How does a small protein grip an exposed, greasy patch ringed with charges? This site on the bacterial large ribosomal subunit protein uL22 mixes leucines, valines and a phenylalanine with lysines and aspartates, so a binder must cover hydrocarbon while accommodating groups that prefer water.

The target sequence: MEAKASVTNIRITPQKAKLVVDLVRGKNVQDALDLLSFTNKSTSPVLSKLIKSATANATNNFKMDETKLYIKEIWVGPGRTLKRFRPANKGSAHKILKRTCHINIVVSDER

The starting minibinder: HNNDDDDDDAAKEAFKRRITARTEALLEEMVAADGRIYAQYDGEDSEALLYWLIARIVDTMLANGEISEKDVDPVKIIIVYAIFDFFDQ

Predicted complex (target, then binder):
Amino acid sequence: MEAKASVTNIRITPQKAKLVVDLVRGKNVQDALDLLSFTNKSTSPVLSKLIKSATANATNNFKMDETKLYIKEIWVGPGRTLKRFRPANKGSAHKILKRTCHINIVVSDER
Amino acid sequence: HNNDDDDDDAAKEAFKRRITARTEALLEEMVAADGRIYAQYDGEDSEALLYWLIARIVDTMLANGEISEKDVDPVKIIIVYAIFDFFDQ
């Protein structure tokens, strides 16, 4: 059985989010939360909350055993990109991009 | 009280500080040797740079006996966030 959760429009670049996501992919839920507890910076609290949300869905909605849950799938998708413009020399506009991402997770009790 | 008392909190925090400080020192050496790293970090293709930095720092720490193979996972997450802090300042 599987349970899902997602978070959208997190203000971190997809590239940075992929690094953190890759570190927890495939781990037992508790092992992933323990690993993320080494820092409370940036993406770690968001990802911890996302894992906890998927775990709550698994236990509350599907009656899965929390001790068997592992991160079966987790992936980062592009979110909204904010475009900002600054004047540049010789009449050109300088585009500044501020990226966001979406993070999606699937937890399972079956390996 | 058992709820707030974690016997290895001090050891975990000391480990985190050691890895963070070592990562910062290695990053300073790398950017001093190749200033293009700053531009690559802010570029849209920064993913390859980030994986290379992590691998290089982990390999250096392993080669110098500063960490063991069993520590690699917690070390990697500490390194990732030290990289973010170093370049996003």

All structures here are predicted, and every binding outcome comes from scoring their interfaces, not from measurement. Each design modifies the best one so far, called the parent sequence. Replacements are always in the binder.

## Design 1: K12H/E47F/D88E

Predicted binding is weaker with K12H/E47F/D88E. In the parent sequence, Lys12 rests on target Phe38, while Glu47 and Asp88 form salt bridges with target Lys18 and Lys16. The new binder cannot be placed reliably, so its contacts offer no explanation.

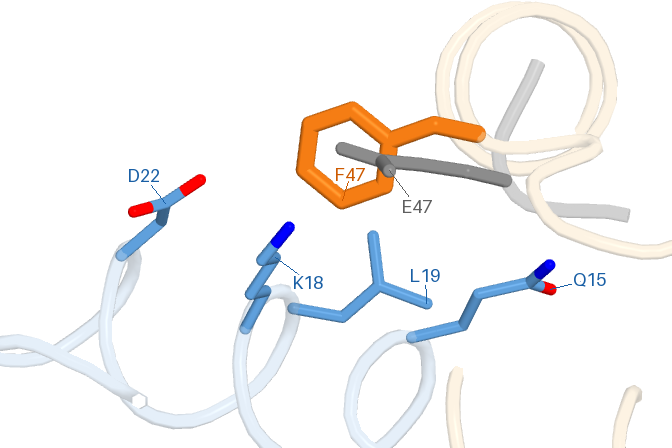
E47F near target Gln15, Lys18, Leu19 and Asp22, with the old side chain gray, the new one orange and target residues blue. These views use one predicted model apiece and draw its polar contacts as dashes; only those that persist from model to model count as bonds in the text.

## Design 2: Y51R

Y51R increases predicted affinity and is carried forward. On helix 3, arginine keeps tyrosine's contact with target Leu19 and turns a hydrogen bond to target Asp22 into a salt bridge. Its hydrocarbon stem and charged tip probably suit this boundary between greasy and acidic surface.

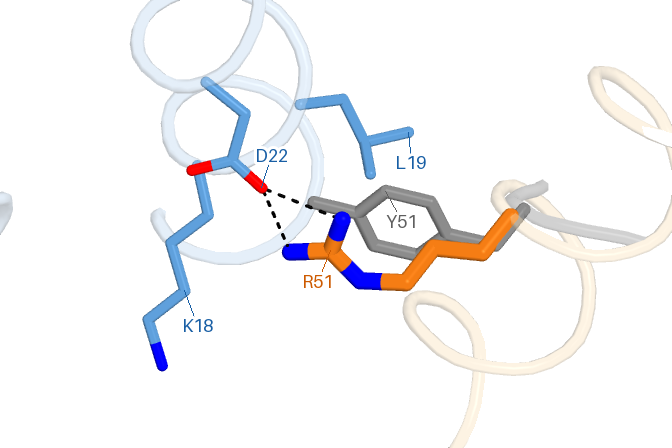
Y51R beside target Lys18, Leu19 and Asp22.

## Design 3: D6L/K16R/I77M

D6L/K16R/I77M is superior by the score and becomes the parent sequence. Met77, on helix 4, touches target Leu23, Leu35, Leu36 and Thr39, as isoleucine does. Arg16 gives up a hydrogen bond to the target's Phe38 backbone, and loop residue Leu6 has no steady partner. Elsewhere, Lys12 gains a salt bridge to target Asp34. No single replacement can be credited.

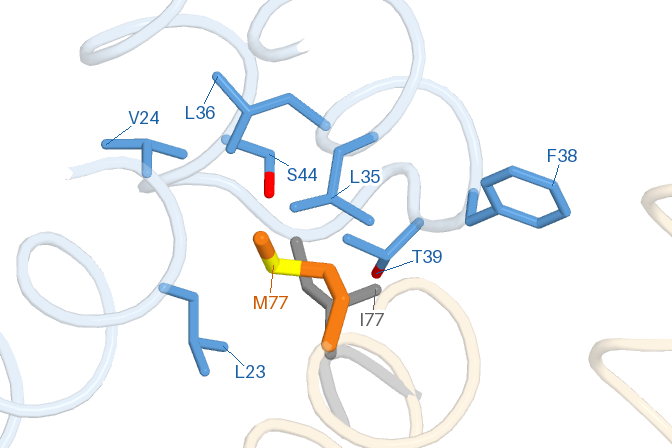
I77M among target Leu23, Leu35, Leu36 and Thr39.

## Design 4: S46H/F84Q

With S46H/F84Q, predicted binding is much weaker. His46 loses serine's hydrogen bond to target Gln15. On helix 4, Gln84 still meets target Lys16 but lacks the ring's contacts with target Leu19 and Val20. Lost hydrophobic packing is a likely cause, though both replacements may contribute.

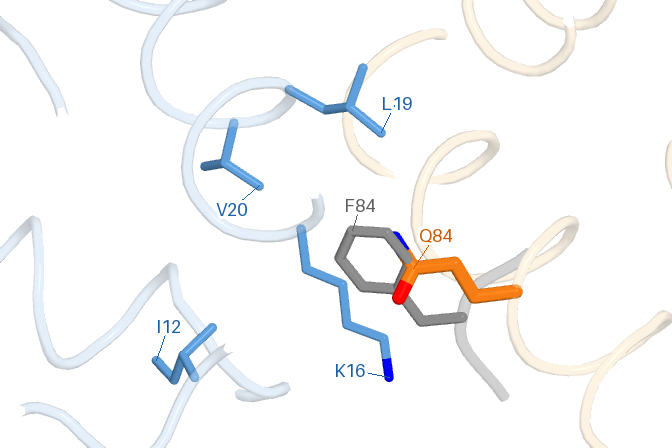
F84Q near target Lys16, Leu19 and Val20.

## Design 5: R16F/R51L

Predicted affinity decreases sharply with R16F/R51L. Phe16 settles against target Thr39, which arginine only grazes. Leu51 still touches target Leu19 but cannot pair with target Asp22, which now has the binder's Glu47 nearby. Trading attraction for repulsion plausibly outweighs the added packing.

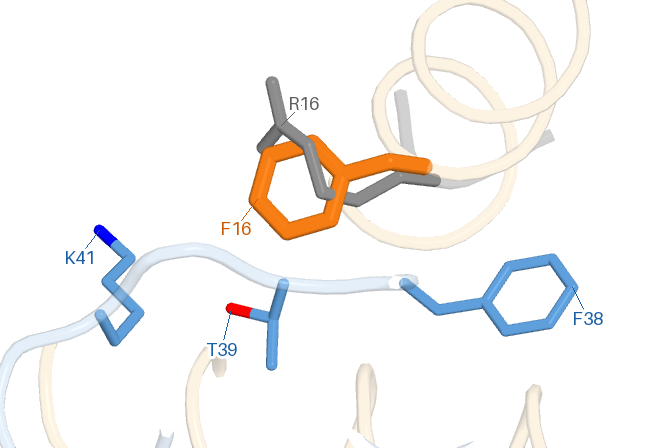
R16F beside target Phe38, Thr39 and Lys41.

## Design 6: N3L/S46G/E47K

N3L/S46G/E47K is inferior by the score. Leu3 newly reaches target Phe38 and Lys47 leans on target Leu19, but Gly46 loses the hydrogen bond to target Gln15. Glycine may also loosen helix 3, and a positive charge may sit poorly near target Lys18.

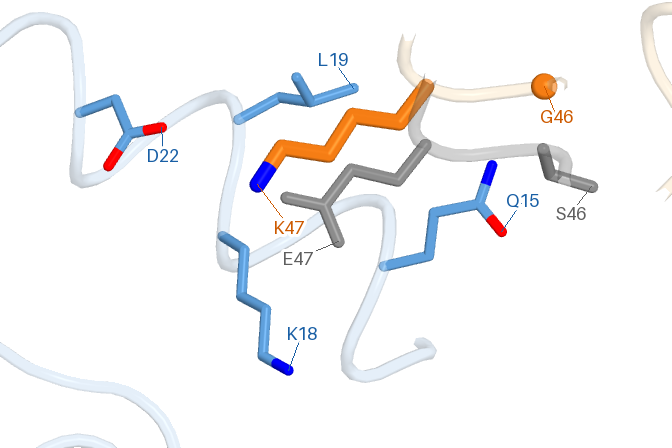
E47K and S46G near target Gln15, Lys18, Leu19 and Asp22.

## Design 7: L50V/Y81H

Predicted binding is stronger for L50V/Y81H, and both replacements stay. Val50 preserves the contact with target Leu19. On helix 4, His81 keeps tyrosine's packing against target Val20, Thr39 and Lys41 and its hydrogen bond to target Thr43, but drops those to target Ser44. These contacts do not explain the gain.

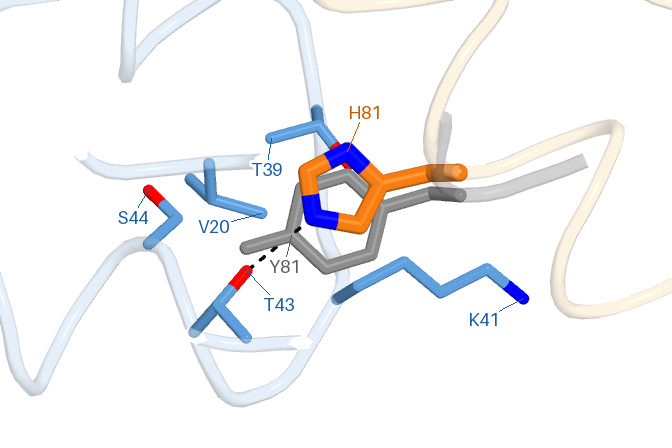
Y81H among target Val20, Thr39, Lys41, Thr43 and Ser44.

## Design 8: F84D

F84D greatly decreases predicted affinity. Aspartate forms a salt bridge with target Lys16 but abandons target Leu19 and Val20, while binder Asp88 loses its own bridge to that lysine. This lone replacement suggests that position 84 needs nonpolar bulk more than a charge pair.

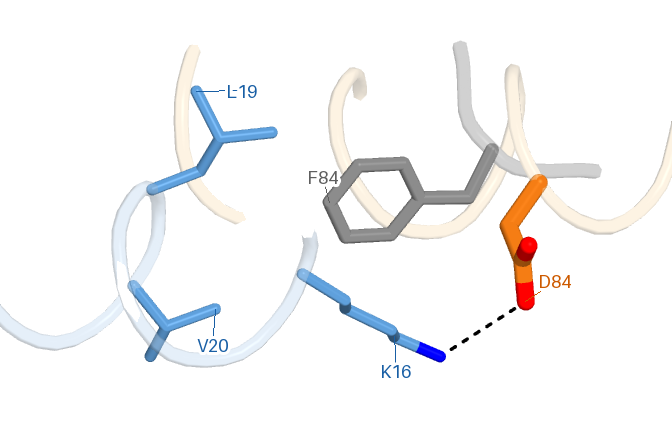
F84D beside target Lys16, Leu19 and Val20.

## Design 9: S46I/D73L/D88V

For S46I/D73L/D88V, predicted binding is weaker. Ile46 swaps a hydrogen bond to target Gln15 for simple packing. Leu73 and Val88 forfeit salt bridges to target Lys27 and Lys16 and find no firm contact in return. The charged rim seems a poor home for hydrocarbon.

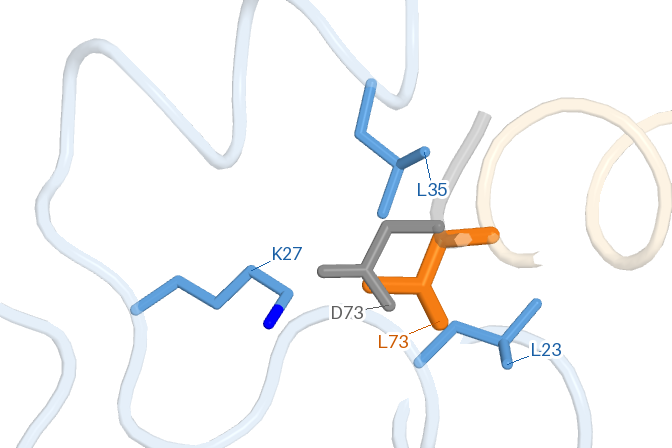
D73L near target Leu23, Lys27 and Leu35.

## Design 10: K70R

K70R leaves predicted affinity essentially unchanged and is not kept. Neither side chain makes steady contact with the target from this spot on helix 4.

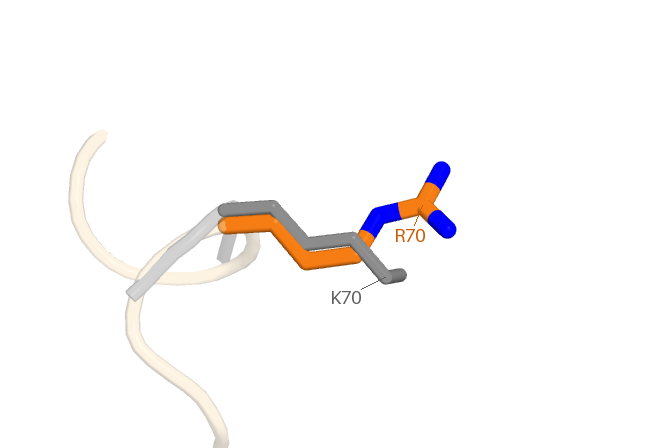
K70R, with no target residue close enough to draw.

## Design 11: K76R

K76R is about level by the score, so lysine stays. Both residues lie against target Leu23, presumably through their similar hydrocarbon stems.

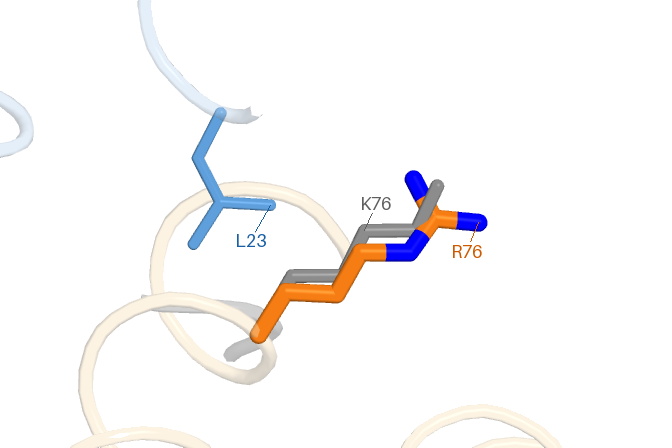
K76R beside target Leu23.

## Design 12: I54M

Predicted binding is much the same with I54M, and the parent sequence stands. Methionine reaches from helix 3 to target Leu23, whereas isoleucine has no steady partner. An extra contact need not bring a benefit.

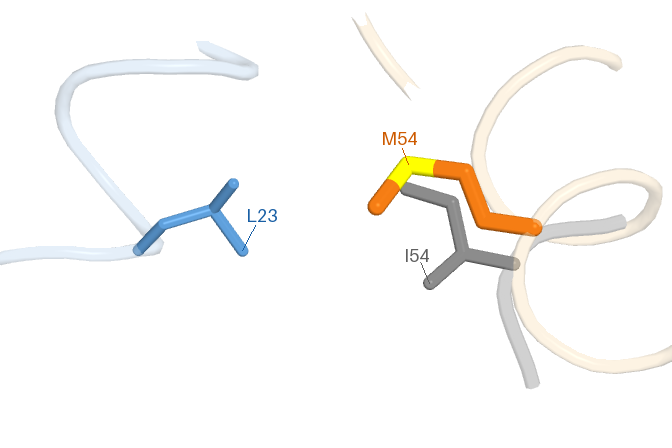
I54M near target Leu23.

## Design 13: D88L

D88L decreases predicted affinity. This residue in the binder's tail loses its salt bridge to target Lys16 and finds no new partner, while neighbouring contacts shift. With nothing else replaced, the result suggests that the charge pair is useful.

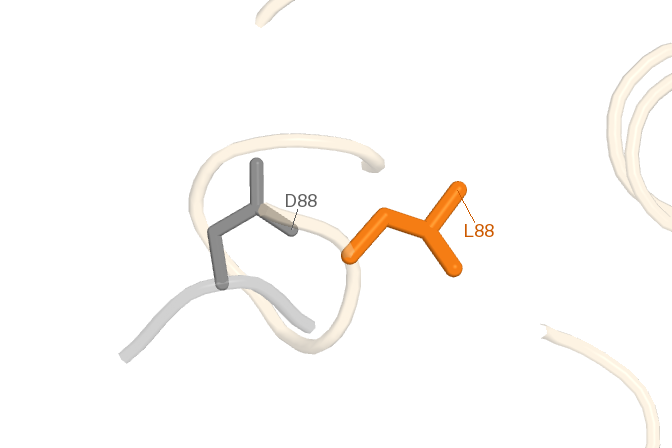
D88L, with the old binder laid onto the new pose and no target residue close enough to draw.

## Design 14: K12R/V80L

K12R/V80L makes little difference to predicted binding and is set aside. Arg12 repeats lysine's contacts. Leu80 extends valine's reach from target Leu23 to target Leu19 and Val20, but Met77 lets go of target Thr39 and His81 loses its hydrogen bond to target Thr43. Gains and losses may cancel.

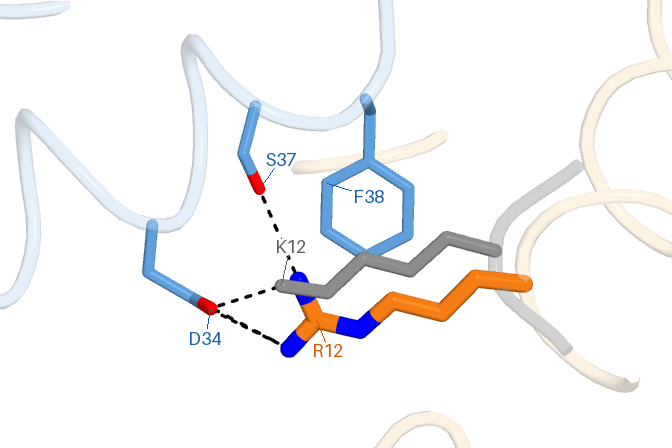
K12R beside target Asp34, Ser37 and Phe38.

## Design 15: K76S/D88N

By the score, K76S/D88N is inferior. Ser76 still touches target Leu23, but neutral Asn88 loses the salt bridge to target Lys16, and His81 and Phe84 both slip off target Val20. The missing charge is a plausible cause, given D88L.

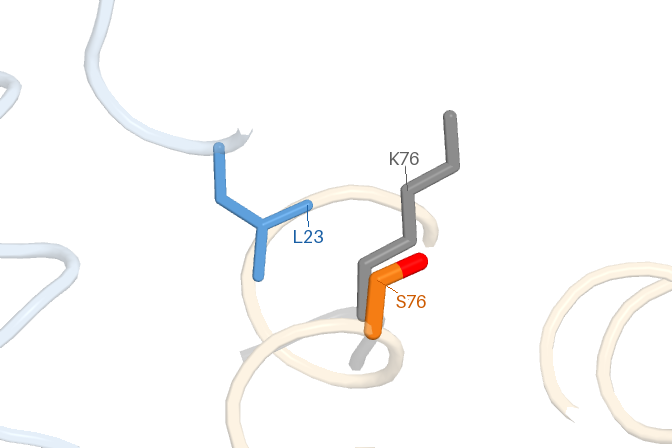
K76S next to target Leu23.

## Design 16: K12R

With K12R alone, predicted affinity holds about steady, and lysine is retained. From helix 1, either residue pairs with target Asp34, hydrogen bonds to target Ser37 and lies against target Phe38. A long, positive side chain seems to suffice.

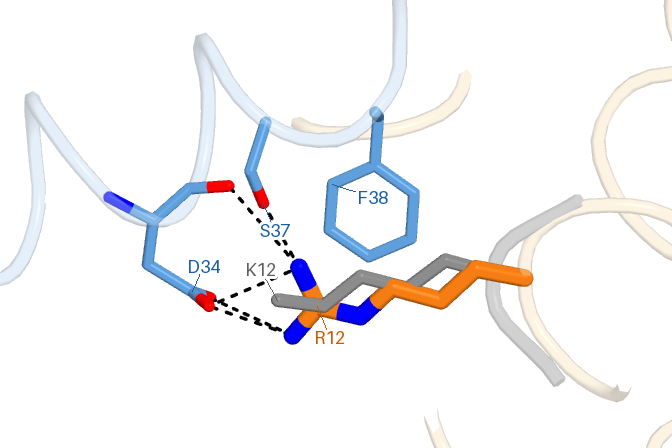
K12R among target Asp34, Ser37 and Phe38.

## Design 17: R16K/D88N

Predicted binding is weaker with R16K/D88N. Either residue at binder position 16 only brushes target Phe38, Thr39 and Asn40. Asn88 reduces the salt bridge with target Lys16 to a glancing contact, again implicating the lost charge, though Lys12 also loses its bridge to target Asp34.

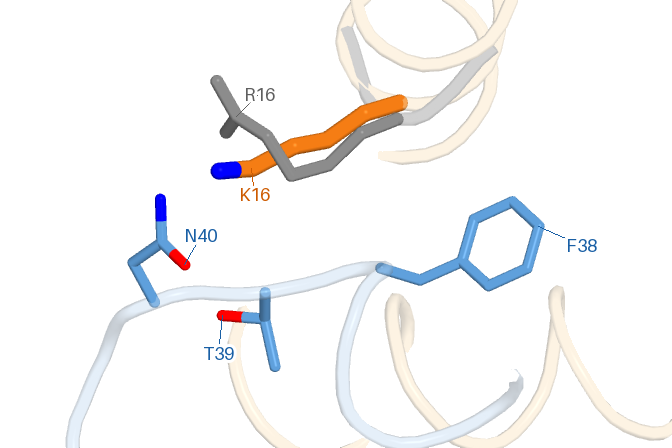
R16K near target Phe38, Thr39 and Asn40.

## Design 18: D8S/V75A/H81F

Predicted affinity increases with D8S/V75A/H81F, which becomes the parent sequence. Positions 8 and 75 have no steady target contact before or after. Phe81 keeps histidine's contacts with target Val20, Thr39 and Lys41, and packs against target Thr43 instead of hydrogen bonding. Leu6 also reaches target Phe38. The nonpolar ring may fit better, but its effect is not isolated.

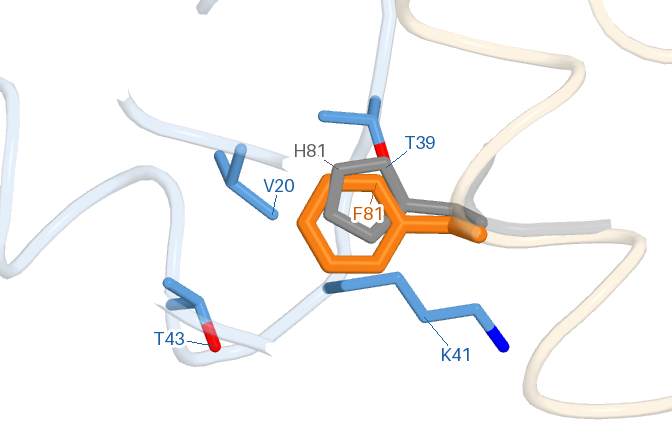
H81F among target Val20, Thr39, Lys41 and Thr43.

## Design 19: K12S/F84A

K12S/F84A is far inferior by the score. It removes the lysine that engages target Asp34, Ser37 and Phe38, along with the ring covering target Lys16, Leu19 and Val20. No trustworthy arrangement of the complex emerges, so blaming the loss of these anchors is an inference.

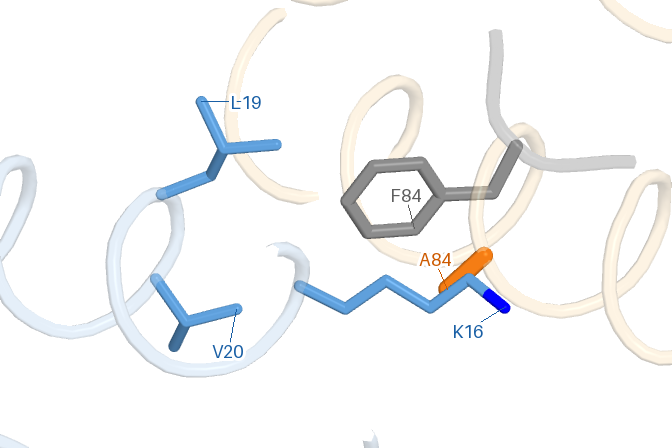
F84A near target Lys16, Leu19 and Val20.

## What the target wants

Design 18 is the best overall, with a confidently modelled interface and much stronger predicted binding than the start.

Its sequence: HNNDDLDSDAAKEAFRRRITARTEALLEEMVAADGRIYAQYDGEDSEALVRWLIARIVDTMLANGEISEKDVDPAKMIIVFAIFDFFDQ

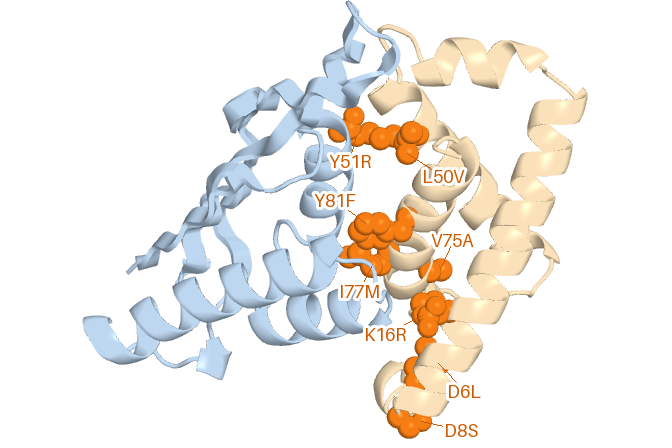
The final complex, with the target pale blue, the binder pale orange and side chains that differ from the start as orange spheres.

The predictions favor a hydrophobic face on helix 4. Phe84, over target Leu19 and Val20, has the clearest support. Phe81 against target Val20 and Thr39, and Met77 among target Leu23, Leu35 and Leu36, extend that face, though both arrive alongside other replacements. Val50 and Val80 cover target Leu19 and Leu23 respectively, while Leu6, Phe15, Pro74 and Ile78 surround target Phe38.

Around this core, the predictions favor complementary charges, above all Arg51 for target Asp22 and Asp88 for target Lys16. Lysine or arginine at position 12 serves target Asp34. Asp73 and Asp85 pair with target Lys27 and Lys41, although neither is tested alone.

They disfavor a small or polar residue at position 84 and neutral replacements for the charged partners at the rim. Extra hydrophobic contact brings no dependable gain in predicted affinity, least of all when it costs a salt bridge.